# Editing a minibinder against HpcH/HpaI aldolase

The target is HpcH/HpaI aldolase: MSTSSSPELESTIDRCRPADATPVTLEAESLESTAPEYLRDLKRELTDEALVPARLSVDACFDEDCSLATQDEIDRVRGYVRAGSFLGVGSVTVRVDDVADPEKVRPALAACAERAEREGLALELEGPITIDA

The starting minibinder is: SVVPITKAEKIDILIARGRRRLKVARRRARHEGDGGFDGAAFIRRQMEELMRRYAMRFDDPDAVIERVWQAVR

All structures and outcomes here are computed predictions, untested by experiment.

## Mutant 1: R20K and Y54V

Problem: What do R20K in the binder's first helix and Y54V in its second do to the starting design?

Solution: The modelled interaction gets much weaker, and the mutant cannot be placed reliably on the target. Originally, binder R20 forms a salt bridge with target E117, while binder Y54 rests against target A54, V89 and G90 and hydrogen-bonds to the G88–G90 backbone. Lysine keeps the charge, whereas valine has neither ring nor hydroxyl, but the two effects cannot be separated.

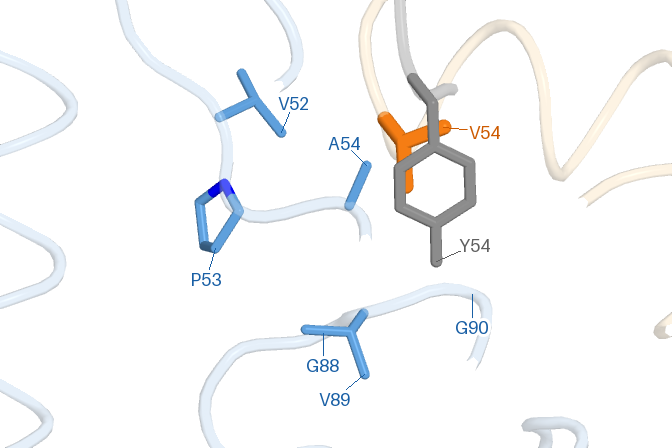
Y54V beside target A54 and G88–G90, with the old side chain gray, the new one orange and target residues blue. These views use one predicted model apiece and draw its polar contacts as dashes; the text follows the consensus of the predictions, so the two can differ.

## Mutant 2: V3Q and I5N

Problem: How does the binder's strand respond to V3Q and I5N?

Solution: This is a far poorer predicted binder, with no dependable bound arrangement. In the current lead, still the starting design, V3 and I5 pair backbone to backbone with target T25 and P23, and I5 lies against target P23–T25. The polar amides may sacrifice both hydrophobic contact and the strand preference of branched side chains.

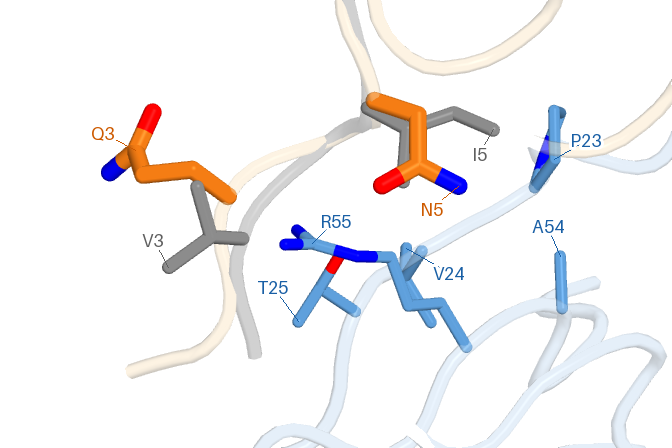
V3Q and I5N, overlaid on the current lead's pose near target P23–T25.

## Mutant 3: I5Y and D12R

Problem: What comes of pairing I5Y in the strand with D12R in the first helix?

Solution: The pair is predicted to be strongly deleterious, and no convincing complex emerges. Beforehand, binder I5 fits against target P23–T25, and binder D12 only grazes target E124. Arginine would seem to suit that acidic neighbor, and tyrosine may be too bulky for the strand, but either edit could be responsible.

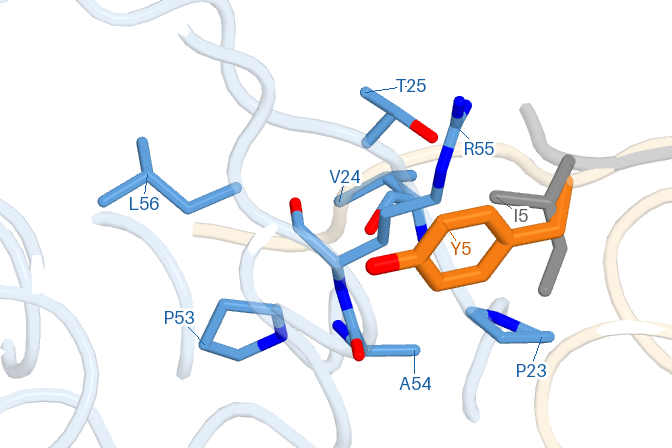
I5Y, superimposed on the current lead's pose beside target P23–T25 and P53–L56.

## Mutant 4: V3T

Problem: Does V3T, which swaps a methyl for a hydroxyl in the strand, make a difference?

Solution: The modelled interaction gets stronger, and this mutant becomes the current lead. Binder T3 keeps valine's backbone hydrogen bond with target T25. Elsewhere, binder P4 gains contact with target T22, while binder R17 loses contact with target A122. Threonine plausibly preserves a strand-friendly branched shape while better suiting a polar neighbor.

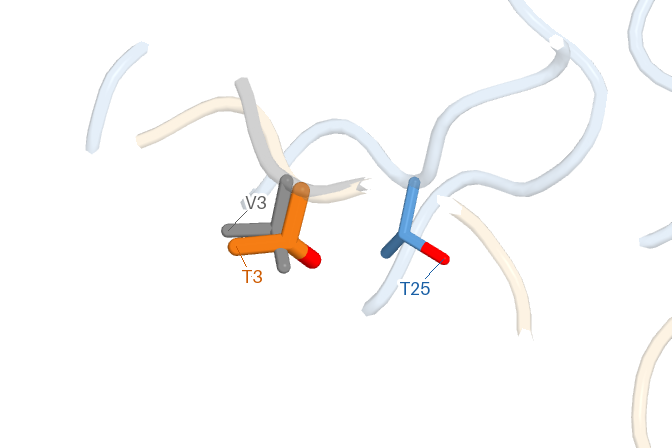
V3T next to target T25.

## Mutant 5: K10Q

Problem: What happens when K10Q removes a positive charge from the first helix?

Solution: The result is a poorer predicted binder. Lysine and glutamine alike only brush target P23, but binder P4 loses its contact with target T22, as does binder I13 with target G90. The binder may shift a little, though the local contacts do not explain why.

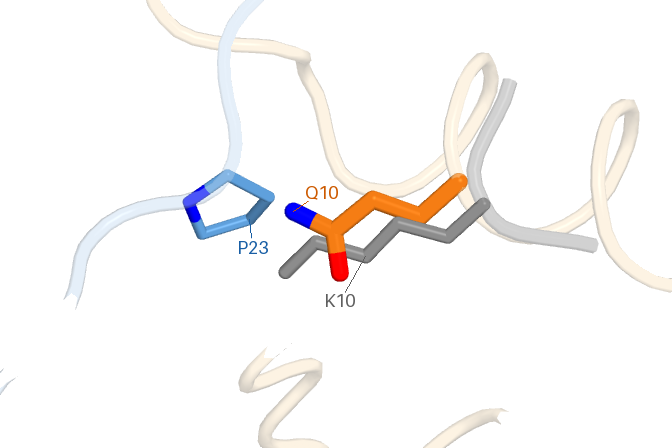
K10Q near target P23.

## Mutant 6: Y54A

Problem: How does the current lead fare with Y54A in its second helix?

Solution: The modelled interaction becomes much weaker, leaving no trustworthy placement. Binder Y54 covers target V52, A54, V89 and G90 and hydrogen-bonds to the backbone of G88 and G90. Alanine offers only a methyl group. This lone edit shows that the tyrosine matters in the model, probably for both its broad ring and its hydroxyl.

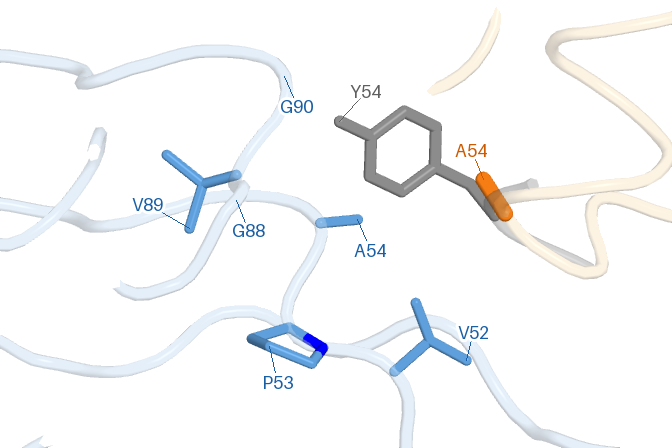
Y54A, mapped onto the current lead's pose beside target V52–A54 and G88–G90.

## Mutant 7: P4Y

Problem: What is the effect of putting an aromatic ring in the strand with P4Y?

Solution: The edit is predicted to be deleterious. Tyrosine touches target T22 as proline does, but the neighboring backbone hydrogen bond between binder I5 and target P23 disappears. Proline's rigidity may help align the strand, or the large ring may push it out of line.

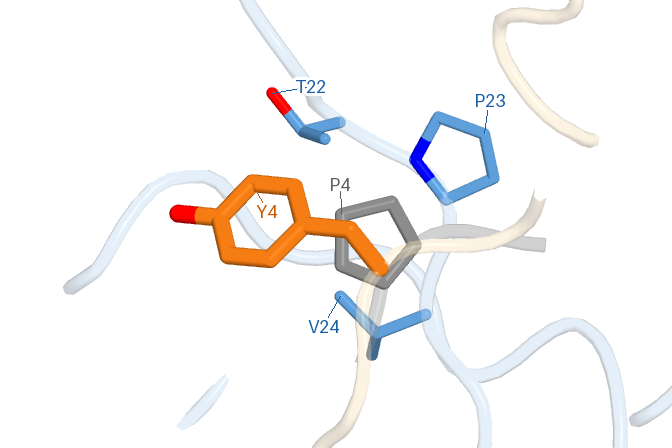
P4Y alongside target T22, P23 and V24.

## Mutant 8: K10L and A55S

Problem: Where do K10L in the first helix and A55S in the loop after the second leave the design?

Solution: They give a much poorer predicted binder whose position on the target is uncertain. In the current lead, K10 skims target P23 and A55 sits against target A21. Leucine removes a charge, and serine brings a hydroxyl to a nonpolar contact. Either or both might be costly.

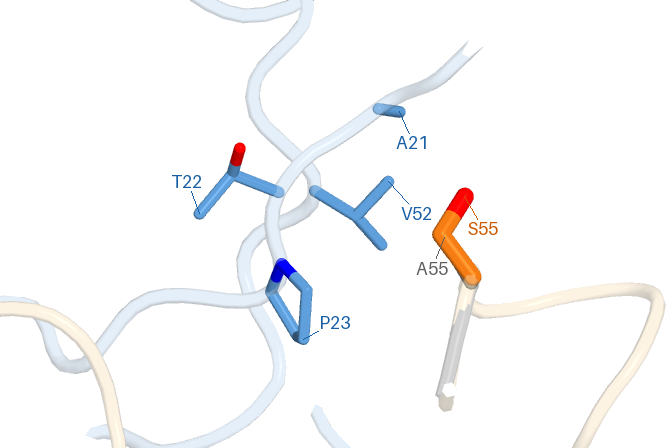
A55S, overlaid on the current lead's pose near target A21–P23 and V52.

## Mutant 9: Y54R and R57K

Problem: How do Y54R in the second helix and R57K in the following loop compare with the current lead?

Solution: Together they are predicted to be highly deleterious, and the model settles on no reliable complex. Binder Y54 normally lies across target V52, A54, V89 and G90, and binder R57 hydrogen-bonds to the backbone of target A21. A flexible, charged arginine probably replaces the ring poorly, although R57K may contribute too.

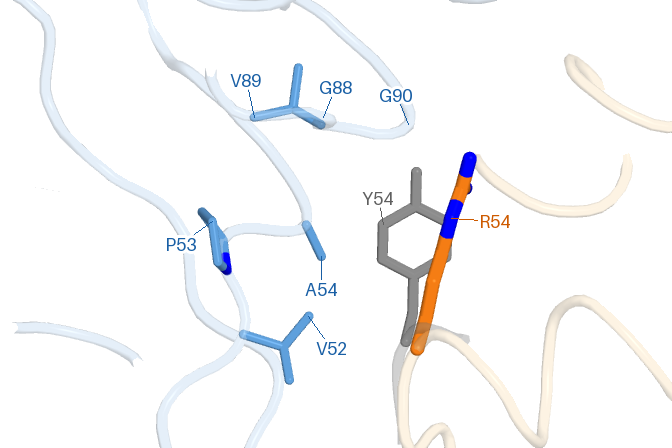
Y54R, placed on the current lead's pose by target V52–A54 and G88–G90.

## Mutant 10: T3L and P4F

Problem: What follows from making the strand more hydrophobic with T3L and P4F?

Solution: The modelled interaction gets far weaker, with no well-defined binding mode. Before the edits, binder T3 pairs with the backbone of target T25 and binder P4 leans on target T22. Two larger side chains may disturb this pairing, but neither is tested alone.

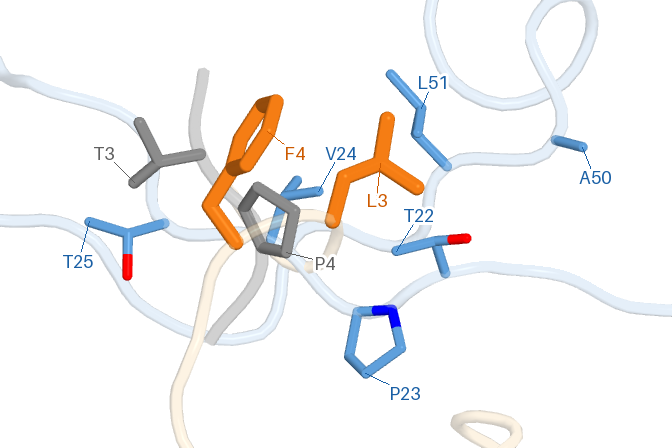
T3L and P4F, superimposed on the current lead's pose near target T22–T25 and L51.

## Mutant 11: R17V and R20M

Problem: What happens when R17V and R20M trade two first-helix arginines for nonpolar residues?

Solution: This is a much better predicted binder, and both edits join V3T in the current lead. Binder R17 touches target G90, G120 and L121 and hydrogen-bonds to the G120 backbone; V17 keeps only the G90 contact. Binder M20 gives up arginine's hydrogen bond to the target E117 backbone but spreads over E117, G120 and L121.

Nearby, binder R21 now hydrogen-bonds to the target G120 backbone, while target E117 gains a contact with binder V24 and a salt bridge with binder R27. Binder I13 loses target A54 and G90, and binder R57 loses its bond to target A21. The pair may let the helix settle more snugly along the target.

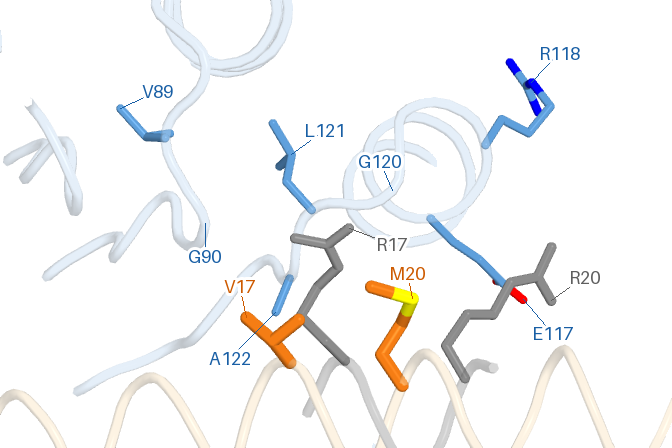
R17V and R20M facing target G90, E117 and G120–A122.

## Mutant 12: A16W

Problem: How does enlarging a first-helix side chain with A16W play out?

Solution: The edit is predicted to be strongly deleterious. Alanine touches target E124, and tryptophan reaches target L123 as well. However, binder D12 ends up near the similarly negative E124, and binder R21 loses its hydrogen bond to target G120. The bulky ring probably displaces the helix, costing more than the added contact repays.

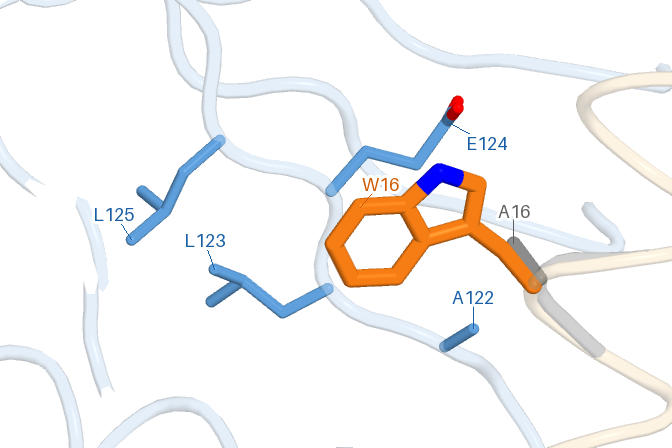
A16W against target A122–L125.

## Mutant 13: I5M and I13F

Problem: What do I5M in the strand and I13F in the first helix do together?

Solution: The modelled interaction gets stronger, so both edits enter the current lead. Binder M5 retains isoleucine's backbone bond to target P23 and its contacts with P23 and V24. Binder position 13 moves from target R55 to A54, G90 and S91, small residues that may suit a flat ring. Binder M56 also reaches target P23, while binder R21 loses its bond to target G120 and binder Y54 its packing against target G88. Neither edit can take sole credit.

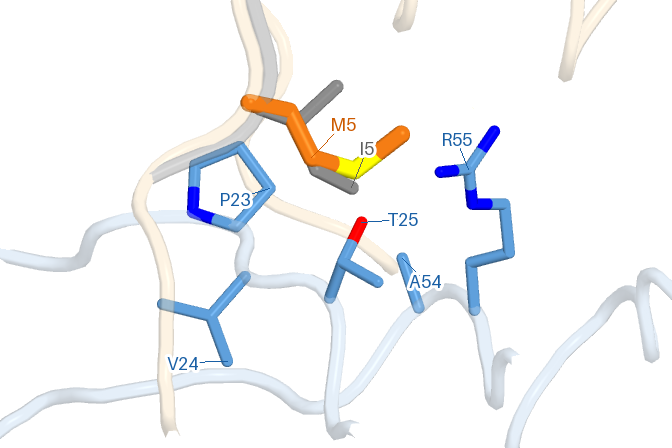
I5M beside target P23–T25, A54 and R55.

## Mutant 14: F13E

Problem: What changes when F13E replaces that ring with an acid?

Solution: The mutant is a poorer predicted binder. Glutamate keeps the contact with target G90 and hydrogen-bonds to target S91 through both its backbone and side chain, and binder Y54 regains target G88. Yet phenylalanine's packing against target A54 and S91 is gone, suggesting that nonpolar coverage is worth more here than extra hydrogen bonds.

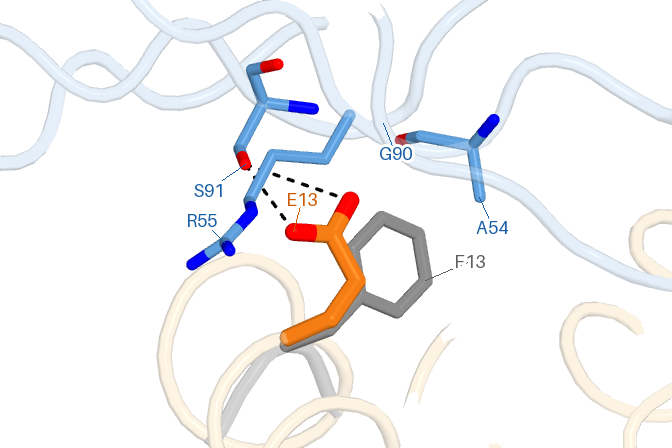
F13E among target A54, R55, G90 and S91.

## Mutant 15: E9D

Problem: Does shortening an acidic side chain in the first helix with E9D matter?

Solution: The edit is predicted to be neutral and is not kept. Binder E9 hardly reaches target R55, whereas D9 contacts it and forms a salt bridge. Binder M5 also picks up target A54 and R55. These additions bring no evident benefit, perhaps because pairing charges means giving up their interactions with water.

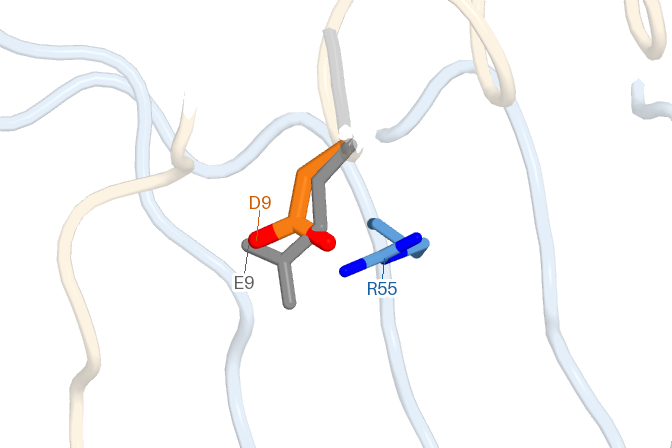
E9D opposite target R55.

## Mutant 16: M5P and F13R

Problem: How does the design respond to M5P in the strand and F13R in the first helix?

Solution: The modelled interaction gets much weaker, and no credible docking remains. Binder M5 pairs with the backbone of target P23, and binder F13 covers target A54, G90 and S91. Proline lacks the backbone NH used in strand pairing, and arginine puts positive charge near target R55. Both are plausible causes.

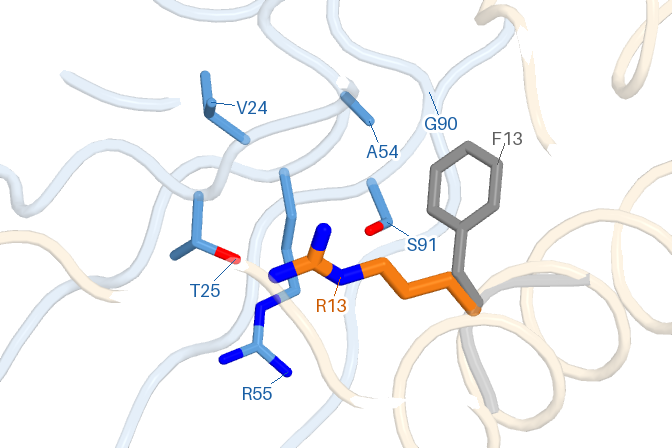
F13R, overlaid on the current lead's pose near target A54, R55, G90 and S91.

## Mutant 17: H31R

Problem: What does H31R, toward the end of the first helix, do?

Solution: The modelled interaction is essentially unchanged, and the current lead stays. Neither histidine nor arginine makes a consistent contact with the target, which probably explains the indifference.

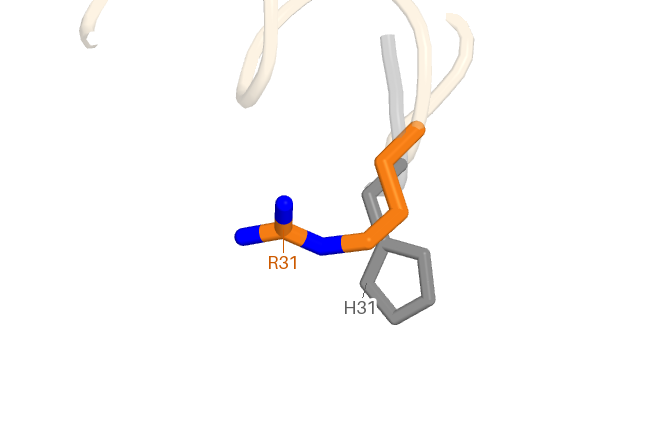
H31R, with no target residue close enough to draw.

## Mutant 18: P4L and A55I

Problem: What results from P4L in the strand and A55I in the loop after the second helix?

Solution: The pair is predicted to be neutral and is not carried forward. Leucine, like proline, only grazes target T22–V24, and isoleucine keeps alanine's contact with target A21. Both sites appear to accept aliphatic replacements in this background, so proline is not indispensable at binder position 4.

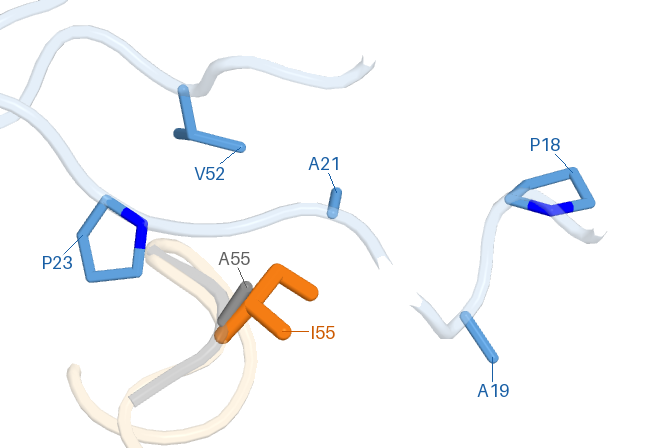
A55I near target A21, P23 and V52.

## What this target wants from a binder

The best design carries V3T, I5M, I13F, R17V and R20M and is a far better predicted binder than the start, with a confidently modelled interface.

Its sequence is: SVTPMTKAEKIDFLIAVGRMRLKVARRRARHEGDGGFDGAAFIRRQMEELMRRYAMRFDDPDAVIERVWQAVR

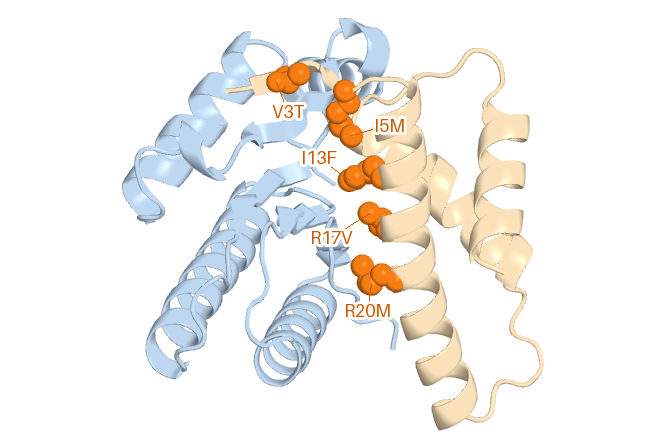
The final complex, with the target pale blue, the binder pale orange and side chains that differ from the start as orange spheres.

The predictions favor a binder strand that pairs with the target's backbone: binder S1, T3 and M5 bond to target E27, T25 and P23, while binder V2 rests on target V24 and L26. Threonine is preferred to valine at position 3, and position 5 is served by nonpolar methionine or isoleucine.

Along the first helix, they favor a nonpolar face. This means an aromatic ring at 13 over target A54, G90 and S91, a small residue at 16 beside target E124, and the V17 and M20 pair against target G90 and the surface around G120. Positive charge sits farther along, where binder K23 and R27 form salt bridges with target E117.

In the second helix, they favor keeping Y54, which both covers the target's G88–G90 loop region and hydrogen-bonds to its backbone. Every mutant that replaces it is a much poorer predicted binder. Next to it, nonpolar binder residues 55 and 56 meet target A21 and P23.

The predictions argue against tryptophan at binder position 16, charge at 13, aromatic rings at 4 and replacing K10. Asparagine, tyrosine and proline at 5 also look risky, although each appears only alongside another edit. An added hydrogen bond or salt bridge does not by itself guarantee a stronger modelled interaction.